Researcher: The target is a DUF4258 domain-containing protein from Thiothrix: MTPHQAKAILNDLASDGQRVFFTRHAEQRMVEREITRMQVLRCLQVGSFEEEPAKDARGNWAMRLRMFTAGEYIRVALAIDEDQHGNLAVIITVI

The starting nanobody, numbered sequentially, is: QVQLVESGGGLVQPRGSLRLSCAASGFTFSRYVMSWYRQAPGKEREMVSTIGFNGNSTNYSDSVKGRFTISRDNAKNTVYLHMNSLKPEDTAVYYCNAFRRNNDPWGQGTQVTVSS

Predicted structure:
């Protein structure tokens, strides 16, 4: 998976809303950091790659994006996975 | 049989226009990210444009931004590249690529030649 392919996938998934899943850990980190779901979705759409897509041990494409917002950087670690309905984004953590 | 077939290449004058088509078969087209790549003689293959599976996200290389437009028609299993303001530097074989997870089939390519 190239960065251009990943960006195209993430933009489509973030606009759907139903294809972006937050882990329990990511939700906890968002509460701790006061980061909203909308900020995470925006990061998927306009964020810059801090870590480019790489295949993890489970065969999923893991990556990390960053975005400057509200006076600070937020960082989103995620994987692109697939289910019976196609691609989905799994938000692993927010930093 | 997974197949991607490019068409619409040819000889065109500088500042001319051309539309490439890539017809897909043998897979669920709407689940794939589609891309156009090109390769000039003696150069490495480079990305030209990429389009997301629902058509709402597009990306372009800096060399083609503002001149080329990618689109897709999921009902016809086809991706297009509209090329305007063509330059001699655009001369290459243009390849269609589809990507989904671990599957990335390629077409055989169509030649585009831009010369006065």
């Amino acid at each position: 998976m190239t960065p251009h392919q990943a960006k195209a996938i993430l933009n489509d998934l973030a606009s759907d809303g139903q294809r972006v899943f937050f882990t329990r850990h990511a939700e906890q980190r968002m509460v701790e950091r006061e980061i909203t779901r909308m900020q995470v979705l925006r990061c998927l759409q306009v964020g810059s790659f801090e870590e480019e897509p790489a295949k993890d041990a489970r065969g999923n494409w893991a990556m990390r994006l960053r975005m400057f917002t509200a006076g600070e950087y937020i960082r989103v670690a995620l994987a692109i996975d697939e289910d019976q309905h196609g691609n989905l984004a799994v938000i692993i953590t927010v930093i | 049989q997974v197949q991607l077939v490019e068409s619409g290449g040819g000889l065109v004058q500088p500042r001319g226009s051309l539309r490439l088509s890539c017809a897909a078969s043998g897979f669920t087209f709407s689940r794939y990210v589609m891309s156009w790549y090109r390769q000039a003689p003696g150069k490495e293959r480079e990305m030209v444009s990429t389009i997301g599976f629902n058509g709402n996200s597009t990306n372009y290389s800096d060399s083609v931004k503002g001149r080329f437009t990618i689109s897709r028609d999921n009902a016809k299993n086809t991706v297009y590249l509209h090329m305007n303001s063509l330059k001699p530097e655009d001369t290459a074989v243009y390849y269609c690529n589809a990507f989904r997870r671990n599957n990335d089939p390629w077409g055989q390519g169509t030649q585009v030649t831009v010369s006065s």

All structures and binding outcomes here are computed, not measured.

The first trial changes binder Asn54 to Ser and Asn59 to Ser in CDR2. Asn54 contacts target Asp12, and Asn59 hydrogen-bonds to the target's His4 backbone. What happens?

Modeller: The pair is predicted to be beneficial and becomes the reference. Ser54 keeps a backbone hydrogen bond to Asp12 and adds another, while Ser59 bonds to His4. Short hydroxyl side chains may suit this helix, though neither replacement is tested alone.

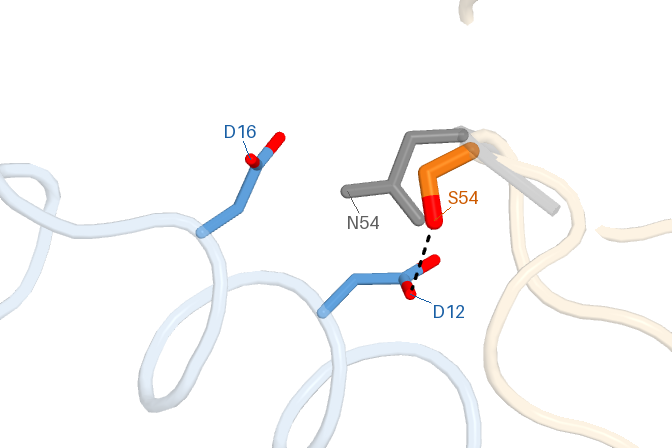
Asn54 to Ser near target Asp12 and Asp16, with old side chains gray, new ones orange and target residues blue. Dashes in these pictures mark polar contacts in a single prediction; some don't hold up in repeat predictions, and the text doesn't count them.

Researcher: What about Arg31 to Ser in CDR1, with Ser54 to Tyr? They hydrogen-bond to the target's Gln84 backbone and Asp12, respectively.

Modeller: The prediction is neutral, so the reference stays. Ser31's backbone bonds to target Asn87. Tyr54 reaches target Asp16 but keeps only its backbone bond to Asp12, and binder Ser59 loses its bond. Gains and losses may cancel.

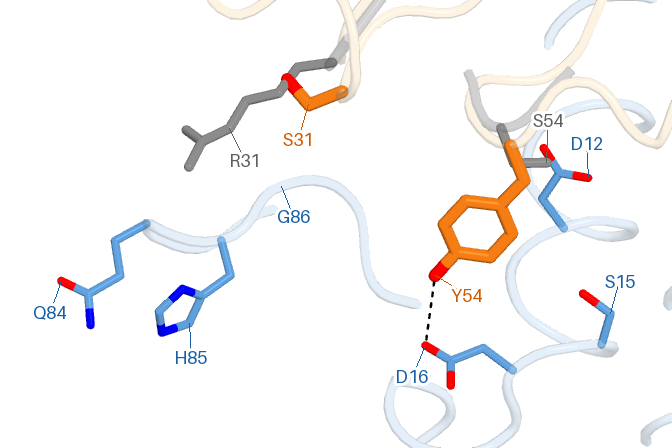
Arg31 to Ser and Ser54 to Tyr, with target Asp12, Asp16 and Gln84.

Researcher: And Phe53 to Met with Asp104 to Ser? Phe53 rests against target Ile9, Asp12 and Leu13; Asp104, in CDR3, has no lasting contact.

Modeller: This design is more likely to bind, by the model, and both replacements carry forward. Met53 lies against Ile9, Asp12 and target Asn87; Ser104 makes no stable contact. Methionine's flexibility may help, as may removing a negative charge when the target site is acidic.

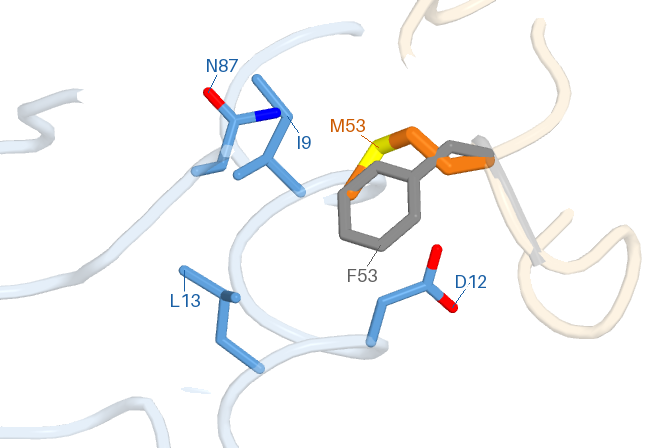
Phe53 to Met, with target Ile9, Asp12, Leu13 and Asn87.

Researcher: In CDR3, Arg100 forms a salt bridge with target Glu82. What does Arg100 to Tyr do?

Modeller: It is predicted to be strongly beneficial, giving a new reference. Tyr100 hydrogen-bonds to Glu82 and lies against target Gly86 and Asn87, while binder Arg101 moves its salt bridge from target Asp81 to Glu82. The ring probably adds loop coverage while its neighbor takes over the charge pairing.

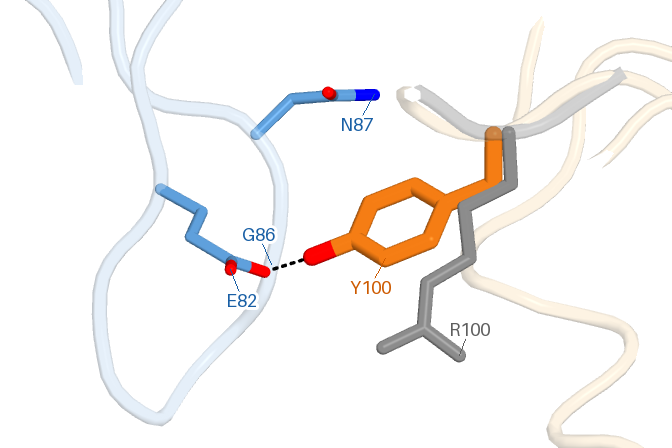
Arg100 to Tyr, with target Glu82, Gly86 and Asn87.

Researcher: Consider Phe99 to Tyr with Arg101 to His. Phe99 nestles against target Met1, Gln5 and Trp61. Arg101 bonds to target Gly59, Asn60, Trp61, Ile80 and Glu82.

Modeller: The model makes binding much less likely. Tyr99 hydrogen-bonds to Trp61 instead of packing against it. His101 touches target residues 80 to 82 but loses the salt bridge and the bonds to 59 through 61. Either change could be responsible.

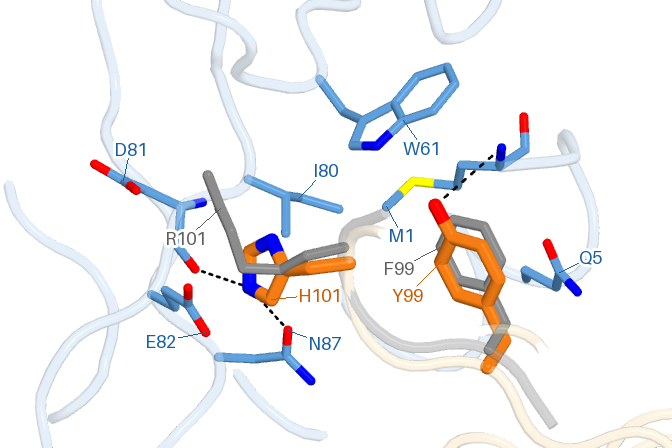
Phe99 to Tyr and Arg101 to His, with target Trp61, Asp81 and Glu82.

Researcher: Gly52 only grazes target Ala8 and Asp12. How does Gly52 to Thr fare?

Modeller: It is predicted to be strongly deleterious, with no reliable binding arrangement. A side chain here may crowd the target helix or disturb CDR2's backbone.

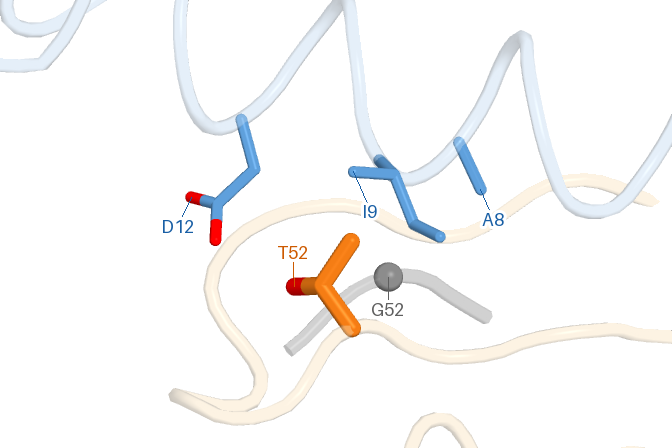
Gly52 to Thr, with target Ala8, Ile9 and Asp12.

Researcher: Take Met53 to Phe with Phe99 to His. In the reference, Met53 touches target Ile9, Leu13 and Asp12, and Phe99 meets target Met1, Gln5 and Trp61.

Modeller: Binding is far less likely, by the model, and the nanobody's placement is uncertain. Earlier designs accommodate Phe53, so the more polar His99 is the likelier cause.

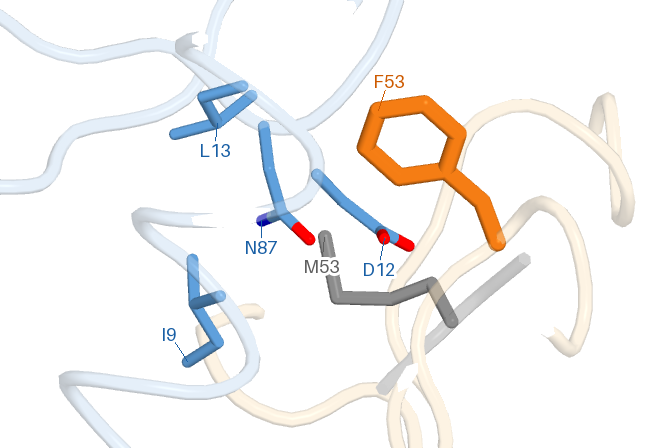
Met53 to Phe, with target Ile9, Asp12 and Leu13.

Researcher: What about Ser59 to Asp with Tyr100 to Leu? Ser59 now just brushes target His4; Tyr100 engages target Glu82, Gly86 and Asn87.

Modeller: Together they are predicted to be highly deleterious, leaving no trustworthy complex. Leucine cannot hydrogen-bond through its side chain, and aspartate adds charge; either might matter.

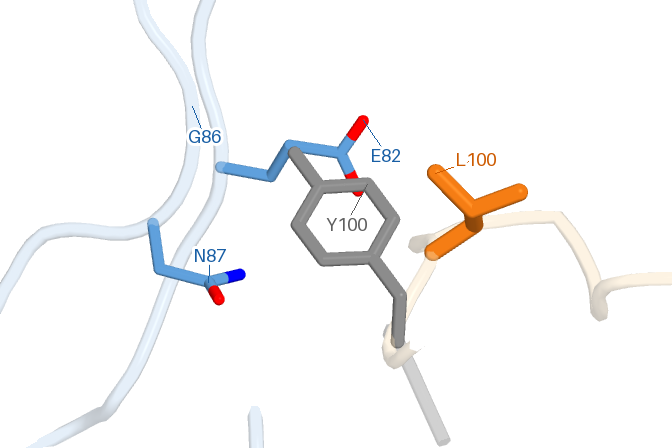
Tyr100 to Leu, with target Glu82, Gly86 and Asn87.

Researcher: And Gly52 to Ser with Phe99 to Val? Gly52 skims the target helix, while Phe99 sits against target Met1, Gln5 and Trp61.

Modeller: This variant is much less likely to bind, by the model, which cannot place it confidently. Serine may crowd the helix, and valine may be too short to reach Trp61.

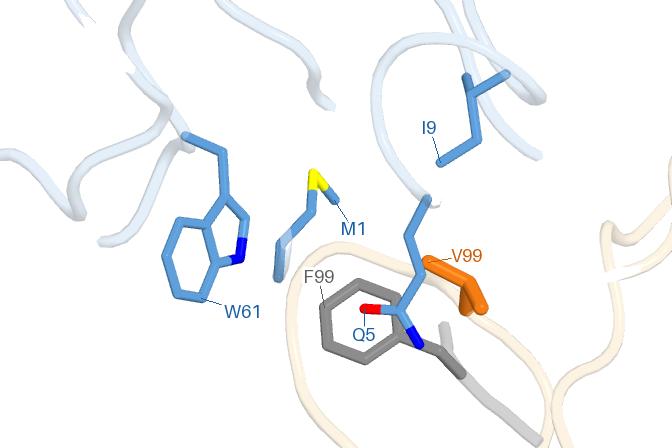
Phe99 to Val, with target Met1, Gln5 and Trp61.

Researcher: What of Phe99 to Met alone, against those same target residues?

Modeller: That too is predicted to be strongly deleterious, with no dependable arrangement. Methionine is hydrophobic, so the spot apparently also needs the shape of the phenyl ring.

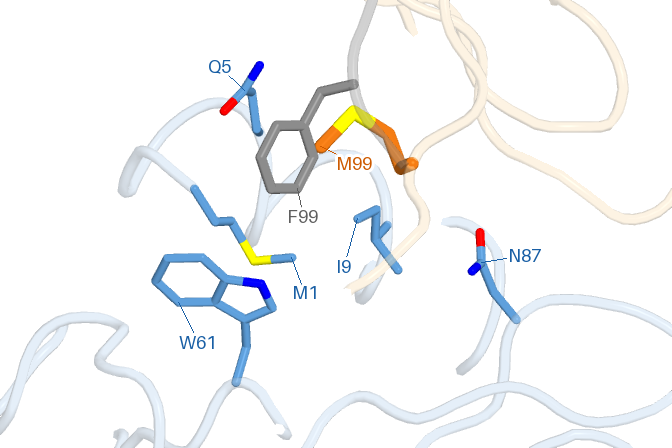
Phe99 to Met, with target Met1, Gln5 and Trp61.

Researcher: How about Ser35 to Asp with Tyr100 to Thr? Ser35, in CDR1, has no persistent contact; Tyr100 spans target Glu82, Gly86 and Asn87.

Modeller: Modelled binding becomes far less likely, and no convincing complex emerges. Threonine's hydroxyl probably falls short of Glu82, but Asp35 could also disturb the nanobody itself.

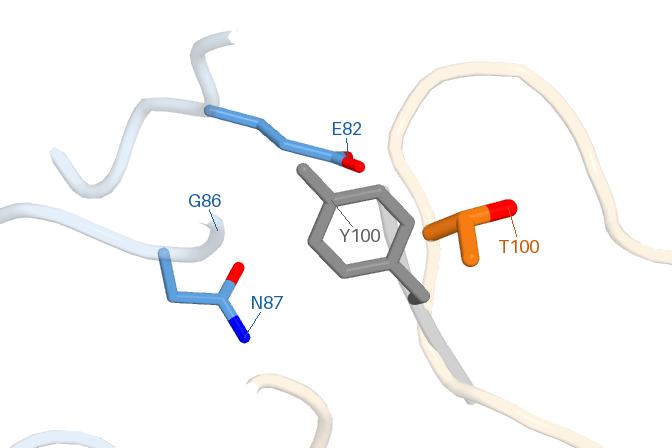
Tyr100 to Thr, with target Glu82, Gly86 and Asn87.

Researcher: Met53 covers target Ile9 and Leu13, and its backbone bonds to target Asp12. What does Met53 to Ser do?

Modeller: It is predicted to be neutral, so Met53 stays. Ser53 trades the hydrophobic contacts for another hydrogen bond to Asp12. Binder Phe99 picks up Ile9 and binder Arg31 pairs with target Glu82, which may compensate.

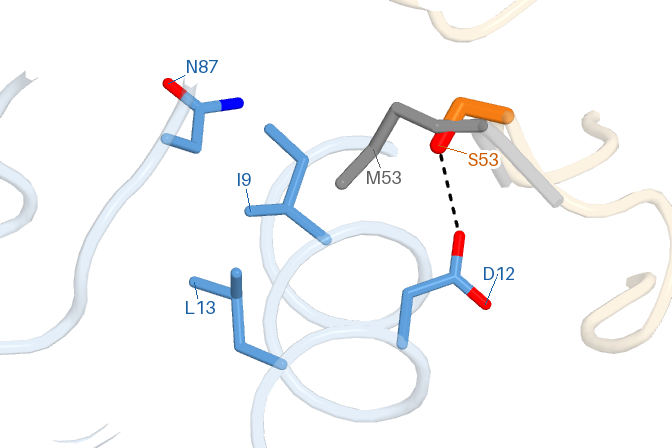
Met53 to Ser, with target Ile9, Asp12 and Leu13.

Researcher: And Arg31 to Gly with Asn102 to Gln? Arg31 contacts target Gln84 and Gly86; Asn102 hydrogen-bonds to target Lys55.

Modeller: The predicted effect is strongly deleterious. The nanobody shifts: Gly31 bonds backbone to backbone with target Asn87, and Gln102 leaves Lys55, scarcely reaching target Glu82. Binder Val33, Met53 and Asn97 lose contacts with target Gln5 or Ile9. That looser hold on the helix may explain it, with either replacement the trigger.

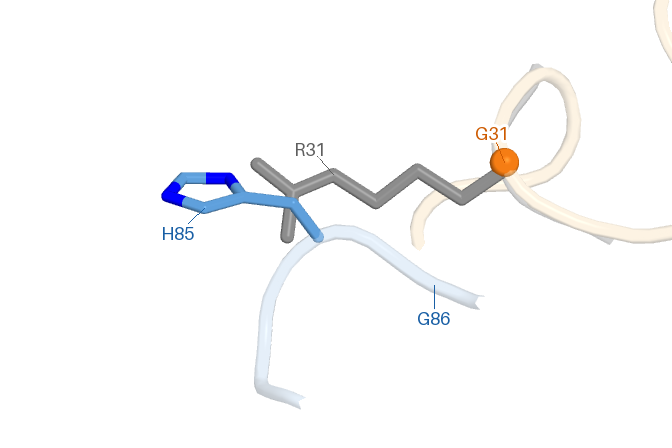
Arg31 to Gly near target His85 and Gly86, with the old binder overlaid on the new pose.

Researcher: What about Arg101 to Leu alone? Arg101 has its salt bridge to target Glu82 and hydrogen bonds to target Gly59, Asn60, Trp61 and Ile80.

Modeller: It comes out neutral in the model, and the reference stands. Leu101 keeps the backbone bond to Trp61 and rests against Glu82. Arginine's charge and side-chain bonds therefore seem dispensable, despite looking important.

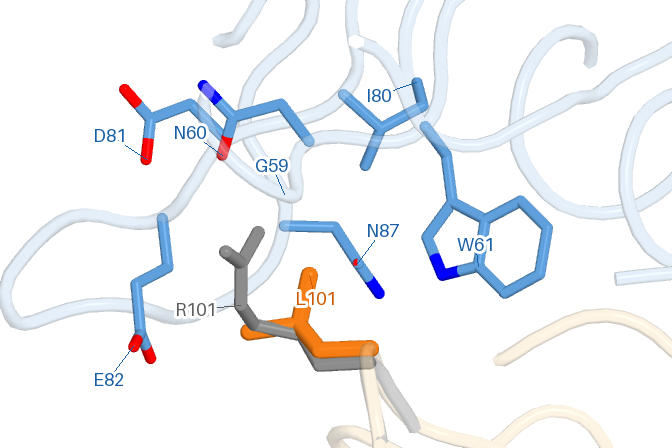
Arg101 to Leu, with target Asn60, Trp61, Asp81 and Glu82.

Researcher: Consider Arg31 to Tyr with Tyr100 to Arg. Both old residues touch target Gly86, with Arg31 bonding to target Gln84 and Tyr100 to target Glu82.

Modeller: Binding is much less likely, by the model. Tyr31 meets target His85, Gly86 and Asn87. Arg100 bridges to Glu82 and bonds to the target's Asp83 backbone, but leaves Gly86 and Asn87. Undoing the earlier gain at position 100 probably accounts for much of this.

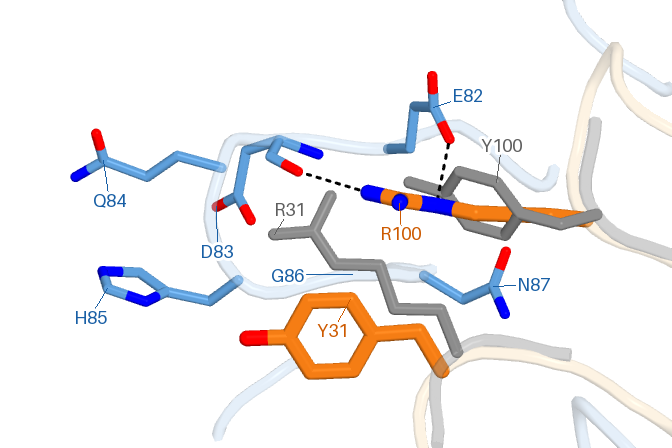
Arg31 to Tyr and Tyr100 to Arg, with target Glu82 through Asn87.

Researcher: And Phe99 to Leu with Arg101 to Tyr? Both old residues contact target Trp61, with Phe99 also reaching target Met1 and Gln5, and Arg101 target Glu82.

Modeller: The pair is predicted to be highly deleterious, and the binding geometry is unresolved. Losing the phenyl ring could suffice, as with Met99, though Tyr101 may contribute.

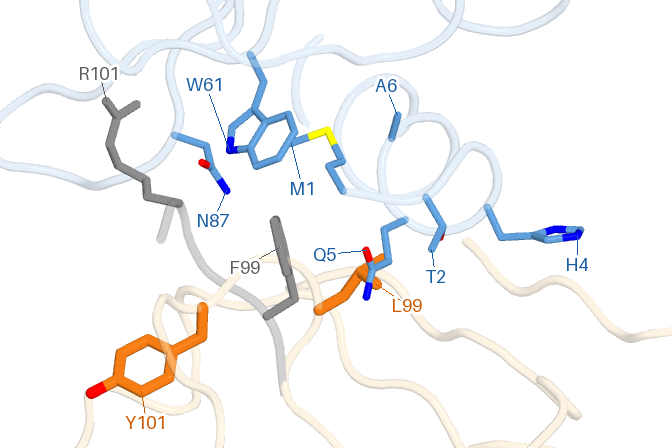
Phe99 to Leu and Arg101 to Tyr near target Gln5 and Trp61, with the variant overlaid on the earlier pose.

Researcher: What about Tyr100 to Arg with Asn103 to Arg? Tyr100 contacts target Glu82, Gly86 and Asn87; Asn103 has no regular partner.

Modeller: The model finds binding far less likely. Arg103 gains no stable contact. Arg100 pairs with Glu82, and binder Arg101 switches its salt bridge back to target Asp81. Again, charge at position 100 seems a poor substitute for the ring.

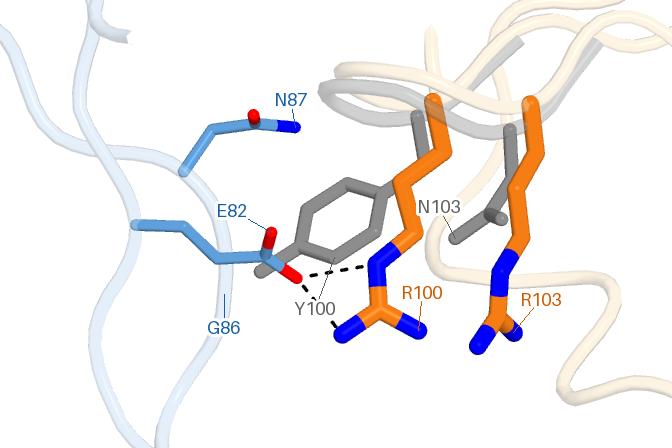
Tyr100 to Arg and Asn103 to Arg, with target Glu82, Gly86 and Asn87.

Researcher: Which design is best overall?

Modeller: The fourth trial's, with Met53, Ser54, Ser59, Tyr100 and Ser104. Its interface is confidently modelled, and it is predicted to be far more likely to bind than the starting nanobody: QVQLVESGGGLVQPRGSLRLSCAASGFTFSRYVMSWYRQAPGKEREMVSTIGMSGNSTSYSDSVKGRFTISRDNAKNTVYLHMNSLKPEDTAVYYCNAFYRNNSPWGQGTQVTVSS

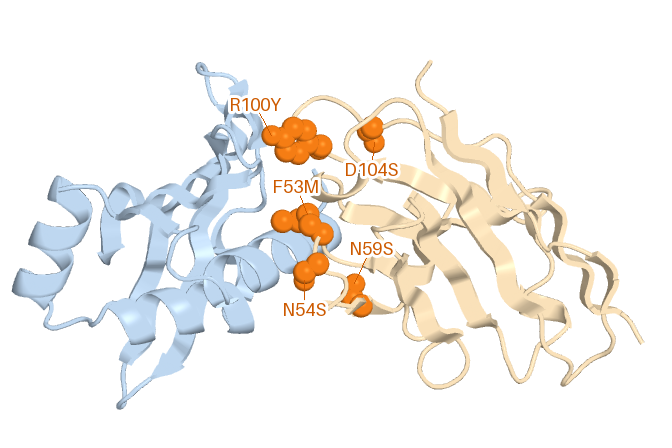
The final complex, target pale blue and binder pale orange, with side chains that differ from the start as orange spheres.

Researcher: What does this target want from a binder?

Modeller: The predictions favor two aromatic anchors in CDR3: Phe99 against target Met1, Gln5 and Trp61, and Tyr100 bonding to target Glu82 while covering Gly86 and Asn87. In CDR2 they favor glycine at 52 and hydrogen bonds from 53 and 54 to target Asp12. Position 53 accepts methionine or serine, and 101 arginine or leucine, with the backbone bonds retained in each case.

They argue against replacing Phe99, restoring arginine at 100 or adding a side chain at 52, though several alternatives appear only in pairs. Even around these acidic target residues, the model appears to reward fit more than salt bridges.